Q: What surface does the binder cover? The target is a DUF507 domain-containing protein from the Parcubacteria group, possibly just one domain of it, and the binder is a 92-residue minibinder.

Target: MNSERTSLFLMANLASEVSRVLDSRNAGDKKFEVESLERANRIIDDVGRLPDMQSRKREIETLSRAIREPDISAEYLRSYFDSFVNRLLA

Starting binder: MSKKEKKFLKEVKKELLEVLKDIYKFAKKNGIGKKEAKELEKIIKEVAKNETVSKELIKKIKKVIKKLYKKYKNSELKAMIFEVAGFLVLLE

The predicted pose of the binder on its target:
């Protein structure tokens, strides 16, 4: 499996975990929020180490900061991943 | 295809099948997307029946989950749809 497929797969899983972080926070489910955030942080670290993502480091850093502040960044995160998944499903 | 690659794709297919079933159960339980749920049921049977997931079947899956994604803004459904999208990347 090449780096590009791996990065797309990991980005899709990141989208899933971020969706769960945002939901868990709105629902007041602190345990599930923390677990989803921990998985999201591990995924974004893995994505940042992939060869094909080295030219996109600023984009990855912006996502990483946004994920740490999900209340402030919720609209950005939703818009970012909506756009991403539309490309995957095209 | 190596034995290792065949085993990996078989495991990806197995995981894909489970998430598709979860989406189906979610749709049925919540009374949403009746038409899409019926399409999904046929797709689940076809995925379960075959050793591999054909490119034609991948297109059918994309079409159904795209309809659900556009039609319903439920966050748990979205999370499951993102998981499916990821598995389809690995199978393409």
């Amino acid at each position: 499996m090449n780096s590009e497929r791996t990065s797309l797969f990991l980005m899709a899983n990141l989208a899933s975990e971020v969706s769960r972080v945002l939901d868990s926070r709105n629902a007041g489910d602190k345990k599930f929020e923390v677990e989803s955030l921990e998985r999201a942080n591990r995924i974004i670290d893995d994505v940042g180490r992939l060869p094909d993502m080295q030219s996109r480091k600023r984009e990855i850093e912006t996502l990483s900061r946004a994920i740490r502040e999900p209340d402030i960044s919720a609209e950005y995160l939703r818009s970012y991943f909506d756009s991403f998944v539309n490309r995957l499903l095209a | 295809m190596s034995k290792k690659e065949k085993k990996f794709l078989k495991e990806v297919k197995k995981e894909l099948l489970e998430v598709l079933k979860d989406i189906y159960k979610f749709a049925k339980k919540n009374g949403i997307g009746k038409k899409e749920a019926k399409e999904l049921e046929k797709i689940i049977k076809e995925v379960a029946k075959n050793e591999t997931v054909s490119k034609e079947l991948i297109k059918k899956i994309k079409k159904v989950i795209k309809k659900l994604y556009k039609k319903y803004k439920n966050s748990e459904l979205k999370a499951m749809i993102f998981e499916v999208a990821g598995f389809l990347v690995l199978l393409e």

A: It covers a mostly helical face formed by two stretches of the target, Met1 to Asp23 and Phe81 to Ala90. Nonpolar residues such as Leu8, Phe9, Val85, Leu88 and Leu89 lie alongside charged ones such as Arg20, Asp23 and Asp82. The binder meets them with its third and fourth helices. All structures here are predicted, and every outcome comes from comparing those predictions, with nothing measured.

Q: Take the starting binder as the baseline, the design to beat. What does K66W+F82Y do? Binder Lys66 rests on target Leu89, and binder Phe82 on target Ala15, Ser16, Ser19, Phe81 and Val85.

A: By the model, the mutant is about as likely to bind, so the baseline stays. The tryptophan spreads over target Val85, Asn86, Leu89 and Ala90, while the tyrosine keeps the same neighbors. The two effects could be small or could cancel.

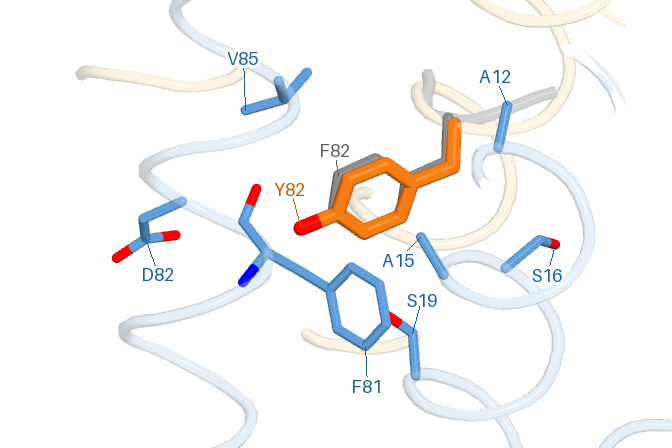
F82Y by target Ala15, Ser16, Ser19, Phe81 and Val85, with the old side chain gray, the new one orange and target residues blue. The close-ups each come from a single predicted structure, whose polar contacts are dashed; the discussion ignores those that don't recur across predictions.

Q: And A79K? Binder Ala79, in the fourth helix, touches target Ser16 and Arg20, with a backbone hydrogen bond to Ser16.

A: Binding becomes less likely in the model. The lysine forms a salt bridge with target Asp23, but it loses Ser16 and puts positive charge near Arg20. Those costs probably outweigh the new bridge.

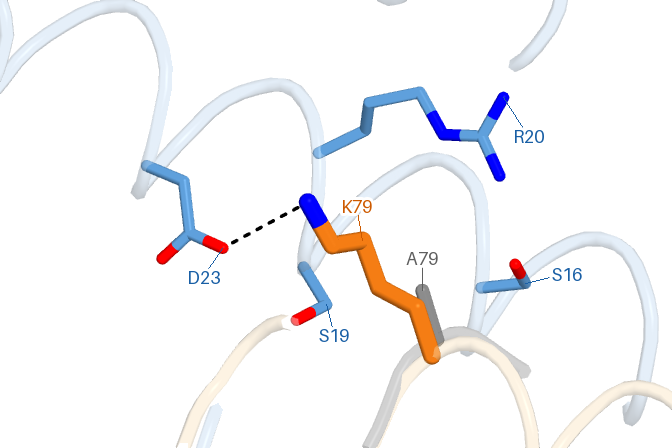
A79K with target Ser16, Ser19, Arg20 and Asp23.

Q: What about E83Q+A85D? Binder Glu83 has a salt bridge with target Arg20, and binder Ala85 sits against target Leu88.

A: The model finds this mutant far less likely to bind and cannot place it reliably. Pressing a charged aspartate against leucine is a plausible cause, though the swaps are not separated.

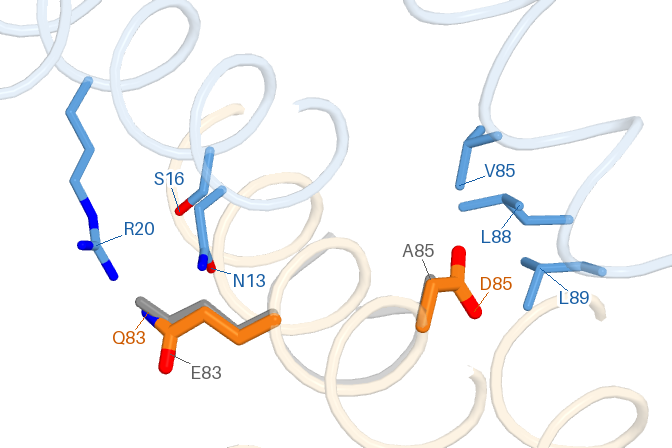
E83Q+A85D overlaid on the baseline pose, near target Ser16, Arg20, Leu88 and Leu89.

Q: How does F82Y fare alone, where the binder's phenylalanine lies between the target's two stretches?

A: It is less likely to bind, by the model. The tyrosine touches the same five residues, so the contacts do not explain the drop. Since K66W+F82Y holds level, the tryptophan seems to compensate there.

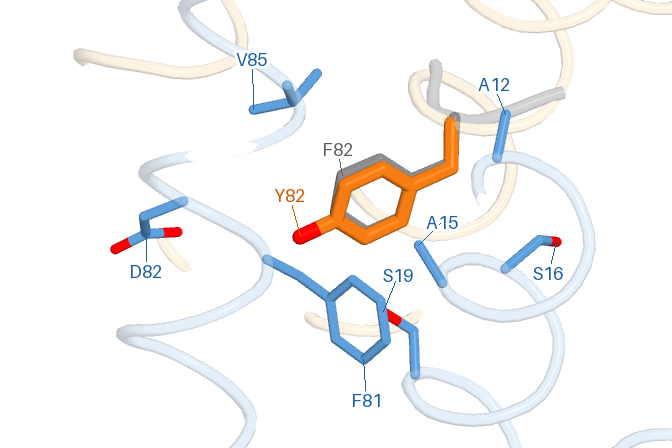
F82Y among target Ala15, Ser16, Ser19, Phe81 and Val85.

Q: What happens with F82L+V89T? That changes the same ring along with binder Val89, which nestles against target Arg5, Leu8 and Leu88.

A: The predicted chance of binding falls sharply, and no dependable arrangement emerges. One nonpolar anchor shrinks and another turns polar, so either or both could be responsible.

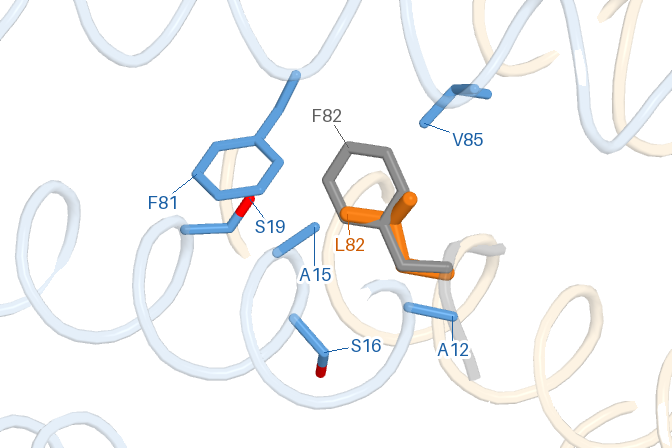
F82L near target Ala15, Ser16, Phe81 and Val85.

Q: And Y69Q+L90M? Binder Tyr69, in the third helix, hydrogen-bonds to target Asp82 and lies against it and Val85. Binder Leu90 touches target Met1 and Phe9.

A: This mutant is much less likely to bind, by the model. The methionine keeps both of leucine's partners, whereas the glutamine gives up tyrosine's for a hydrogen bond to target Asn86. That makes the lost ring the likelier cause, without proving it.

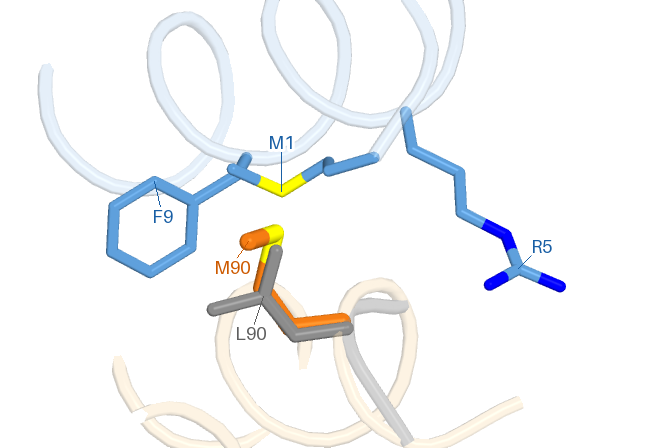
L90M beside target Met1, Arg5 and Phe9.

Q: What does E83R do, reversing the charge of the binder glutamate that pairs with target Arg20?

A: The model rates it more likely to bind, and it becomes the baseline. The salt bridge is gone and the arginine only grazes target Ser16. Elsewhere, binder Val89 gains a backbone hydrogen bond to target Arg5, and binder Phe82 loses touch with target Ser19. The binder may settle a little differently, but the arginine's own contacts do not explain the gain.

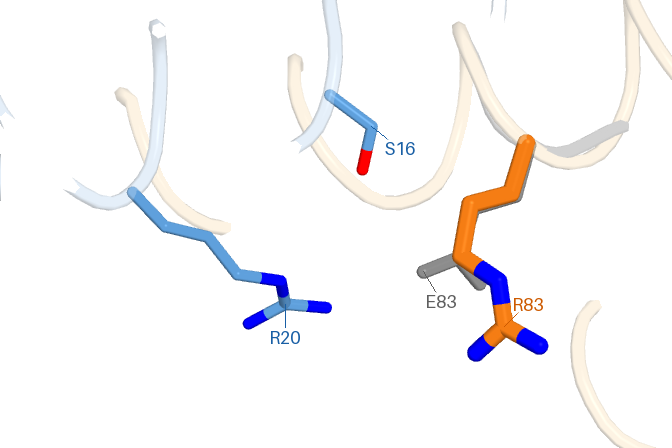
E83R with target Ser16 and Arg20.

Q: With E83R in place, what about F82M? Binder Phe82 now touches target Ala15, Ser16, Phe81 and Val85.

A: The predicted likelihood of binding hardly moves, and the baseline stays. Methionine keeps all those partners except Phe81. A flexible nonpolar chain can apparently stand in for the ring.

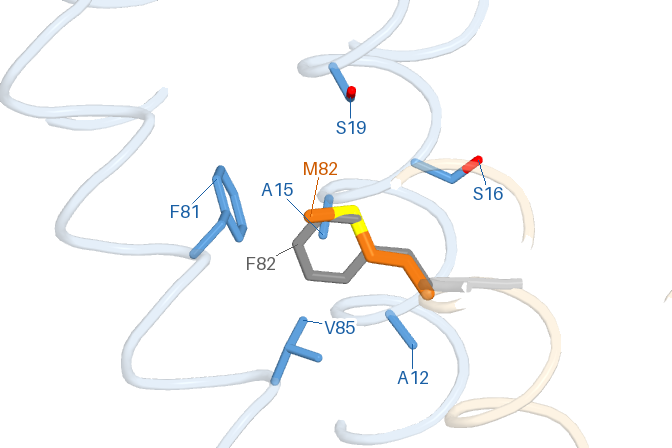
F82M among target Ala15, Ser16, Phe81 and Val85.

Q: And K70R, where the binder's third-helix lysine just brushes target Asn86?

A: It is neither more nor less likely to bind, by the model, and is not kept. Arginine has the same charge and the same glancing contact, so little changes.

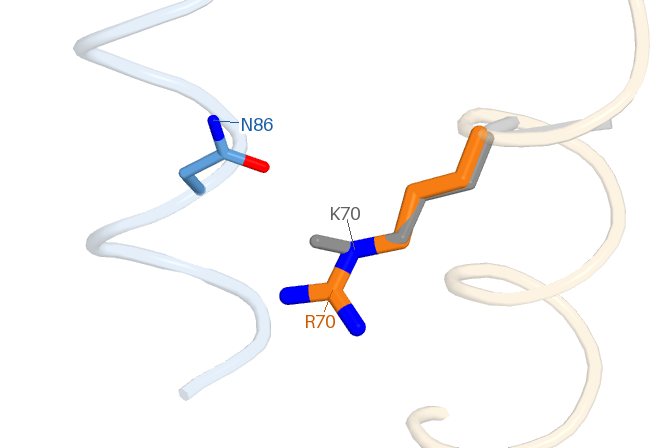
K70R near target Asn86.

Q: What about K66W alone? In this baseline, binder Lys66 only skims target Leu89 and Ala90.

A: Binding is more likely, by the model, so K66W joins E83R in the baseline. The tryptophan covers target Val85, Asn86, Leu89 and Ala90, and binder Ala85 shifts from target Leu88 to Leu89. The broad ring probably buries a largely nonpolar patch that lysine leaves exposed.

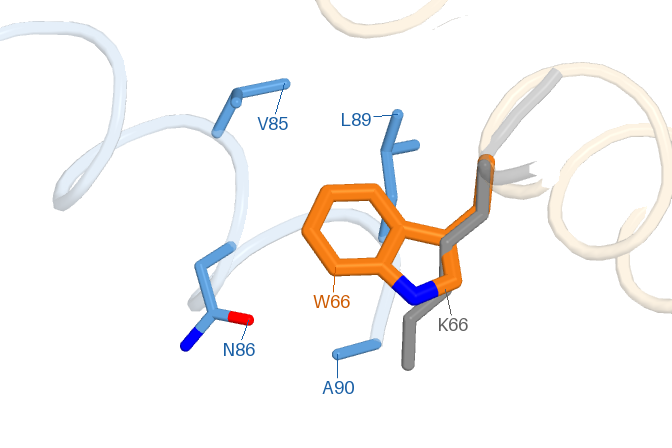
K66W with target Val85, Asn86, Leu89 and Ala90.

Q: How does V89T do by itself, at the binder valine touching target Arg5, Leu8 and Leu88?

A: The model makes it far less likely to bind. Threonine still meets both leucines but loses Arg5. It is nearly valine's shape, so the likely problem is a hydroxyl in nonpolar surroundings. This swap could be enough to account for the F82L+V89T result.

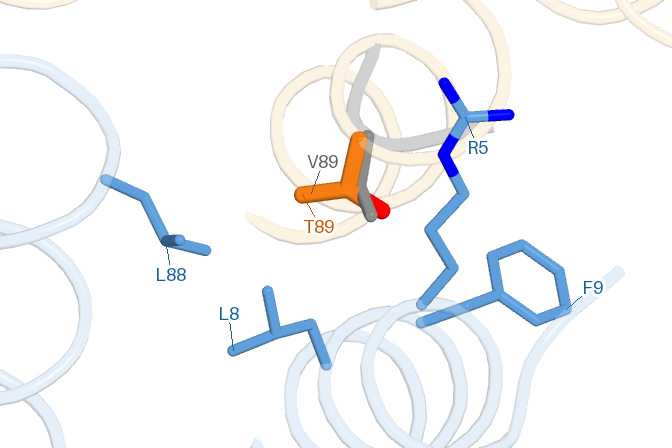
V89T by target Arg5, Leu8, Phe9 and Leu88.

Q: And V89D, replacing that same valine next to target Arg5 and the two leucines?

A: Again the predicted chance of binding drops steeply, this time with no trustworthy pose. Any attraction to Arg5 presumably cannot pay for stripping water from a charge between leucines.

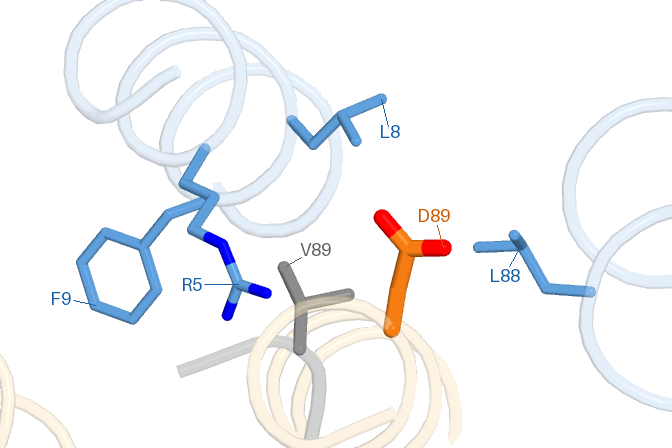
V89D by target Arg5, Leu8, Phe9 and Leu88.

Q: What does F8M+F82Y do? Binder Phe8, in the first helix, only grazes target Met1, while binder Phe82 touches target Ala15, Ser16, Phe81 and Val85.

A: This mutant is more likely to bind, by the model, and both swaps enter the baseline. The methionine has no lasting target contact, and the tyrosine adds target Ser19 to the ring's partners. Neither can take the credit: F82Y alone hurts the starting design, so the gain may come from F8M, the changed background or the combination.

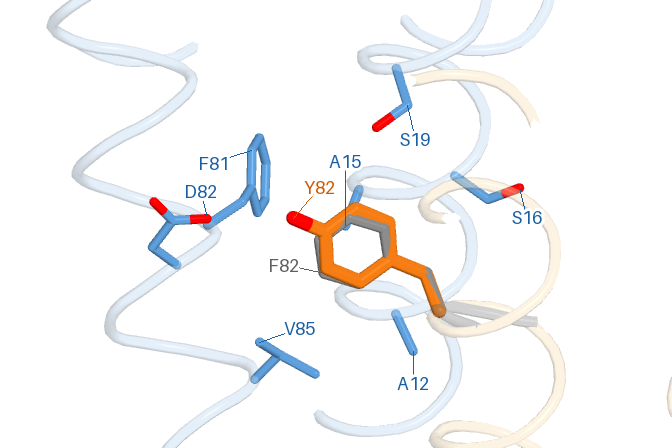
F82Y with target Ala15, Ser16, Ser19, Phe81 and Val85.

Q: How does A79K fare on this baseline? Binder Ala79 touches target Ser16 and keeps its backbone hydrogen bond to it.

A: It comes out much less likely to bind in the model. The lysine again trades Ser16 for target Ser19, Arg20 and a salt bridge with Asp23. Binder Trp66 also loses target Val85, and binder Tyr82 loses target Ser19, suggesting that the long chain disturbs the wider fit.

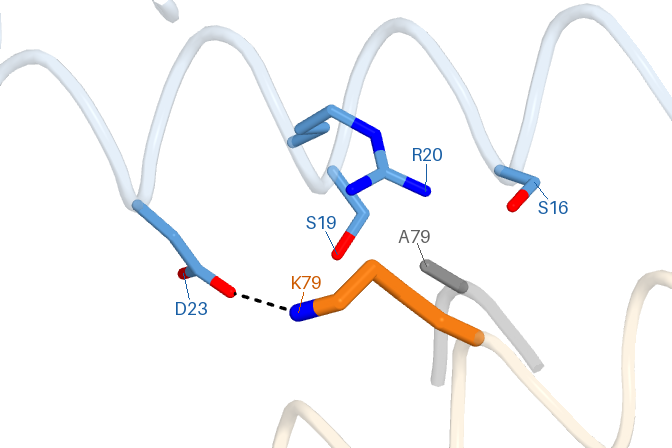
A79K near target Ser16, Ser19, Arg20 and Asp23.

Q: And T52E, at a binder loop threonine with no regular target contact?

A: The model sees about the same chance of binding, so the baseline stands. The glutamate also stays clear of the target, which is probably why its charge matters little.

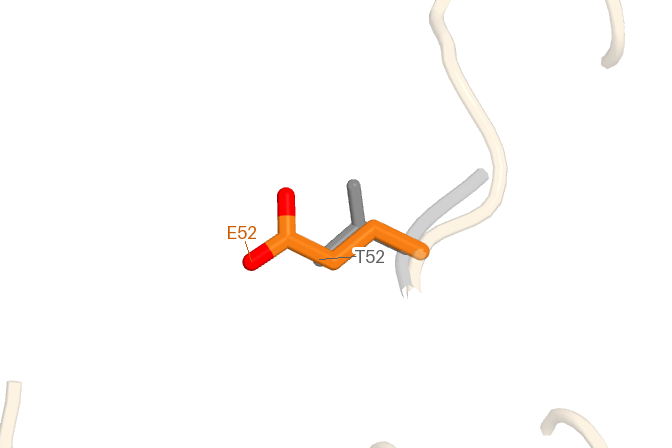
T52E, with no target residue close enough to draw.

Q: What about K62F+E76Y? Binder Lys62 hydrogen-bonds to the backbone of target Leu88, and binder Glu76 just brushes target Asp23.

A: By the model, binding is far less likely, and the binder's placement becomes uncertain. Phenylalanine cannot make lysine's side-chain hydrogen bond, and either new ring might crowd the interface. The pair does not reveal which swap matters.

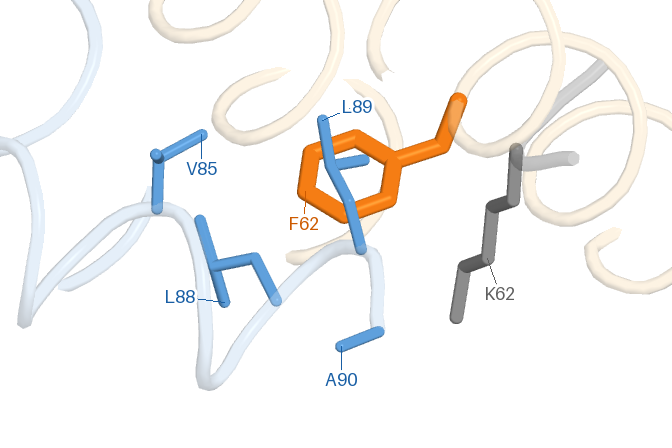
K62F overlaid on the baseline pose, near target Val85, Leu88, Leu89 and Ala90.

Q: What happens with Y69E, at the binder tyrosine that hydrogen-bonds to target Asp82 and leans on target Val85?

A: The mutant is far less likely to bind, by the model. Glutamate loses those contacts and brings negative charge close to Asp82, while binder Trp66 slips off target Val85 and Ala90. Repulsion probably adds to the loss of the ring, a loss shared with Y69Q+L90M.

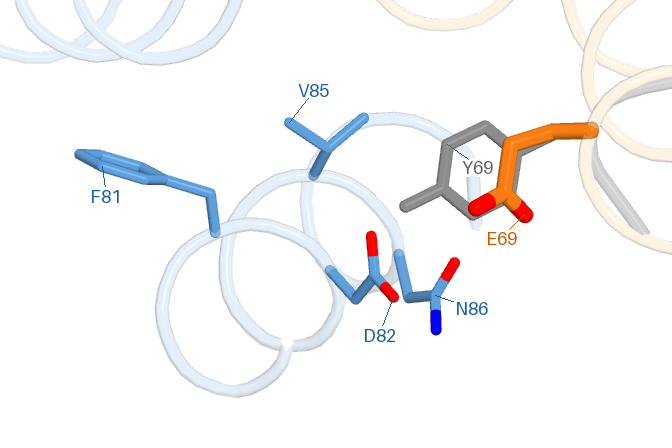
Y69E beside target Phe81, Asp82, Val85 and Asn86.

Q: And R83E, returning to glutamate where binder Arg83 lightly touches target Ser16?

A: The model calls it less likely to bind, so arginine stays. Glutamate regains the salt bridge with target Arg20 and hydrogen-bonds to Ser16. The preference for arginine thus holds in both directions, although the contacts would suggest the opposite.

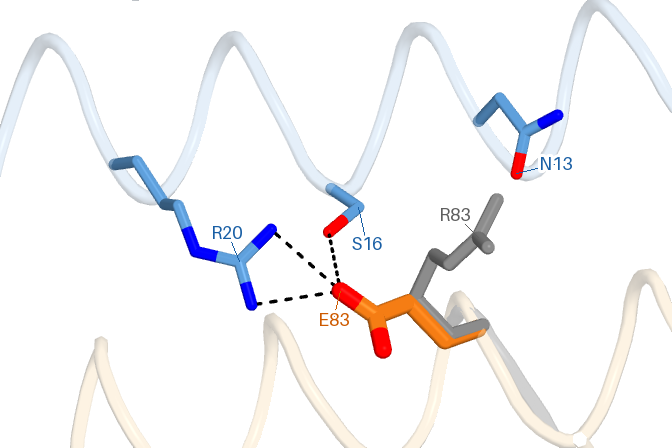
R83E with target Asn13, Ser16 and Arg20.

Q: What does L57E+A79G do? Binder Leu57, in the third helix, makes no consistent target contact, and binder Ala79 sits against target Ser16.

A: The predicted likelihood of binding goes down, and the baseline stays. The glutamate remains off the target. Glycine keeps the backbone hydrogen bond to Ser16 but loses the packing, and binder Tyr82 loses target Ser19. The missing methyl group may matter, or either swap may destabilize the binder.

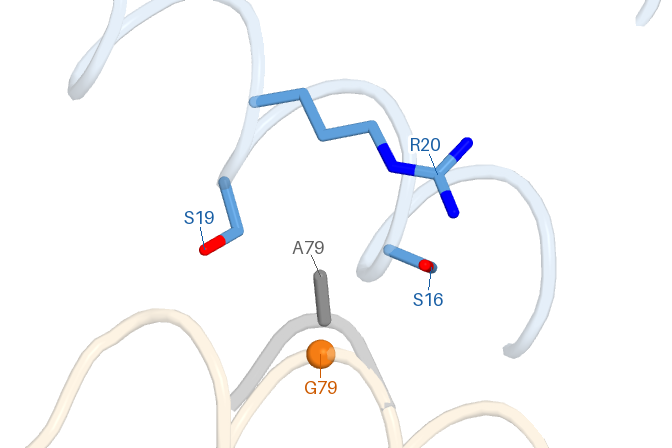
A79G near target Ser16, Ser19 and Arg20.

Q: Which design is best overall?

A: The one carrying F8M+K66W+F82Y+E83R. By the model, it is far more likely to bind than the starting design, and its interface is predicted with confidence.

Final binder: MSKKEKKMLKEVKKELLEVLKDIYKFAKKNGIGKKEAKELEKIIKEVAKNETVSKELIKKIKKVIWKLYKKYKNSELKAMIYRVAGFLVLLE

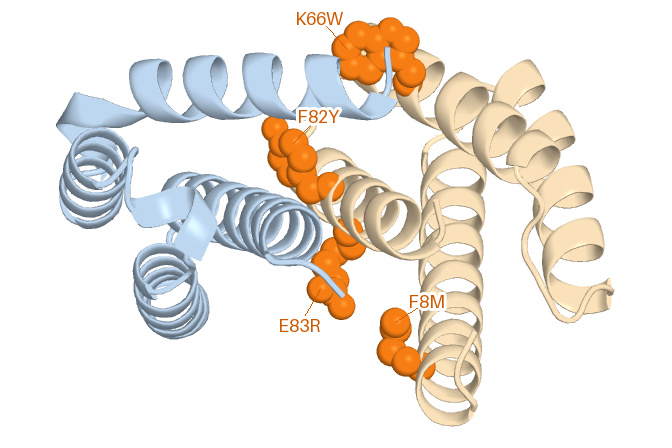
The whole final complex, with the target pale blue, the binder pale orange and side chains that differ from the start as orange spheres.

Q: So what does this target want from a binder?

A: The predictions favor nonpolar cover for its leucines and valine: binder Val89 against target Leu8 and Leu88, and binder Trp66 across target Val85 and Leu89. They favor binder Tyr69, which offers both a ring and a hydrogen bond beside target Asp82. Binder position 82 suits a large, mostly nonpolar side chain, with methionine matching phenylalanine and tyrosine depending on context. Small alanine suits binder position 79 against target Ser16, and arginine beats glutamate at binder position 83 for unclear reasons.

Binder Lys62 and Ala85 seem worth keeping, though the evidence comes only from paired swaps. Binder Lys78, Phe87 and Leu90 also hold contacts, to target Asp82, Phe9 and Met1 respectively, but their importance is not isolated. The predictions argue against polar or charged groups at binder position 89, negative charge at 69 and lysine at 79. They also warn against judging a swap by its salt bridges, since those made from binder positions 79 and 83 accompany designs less likely to bind.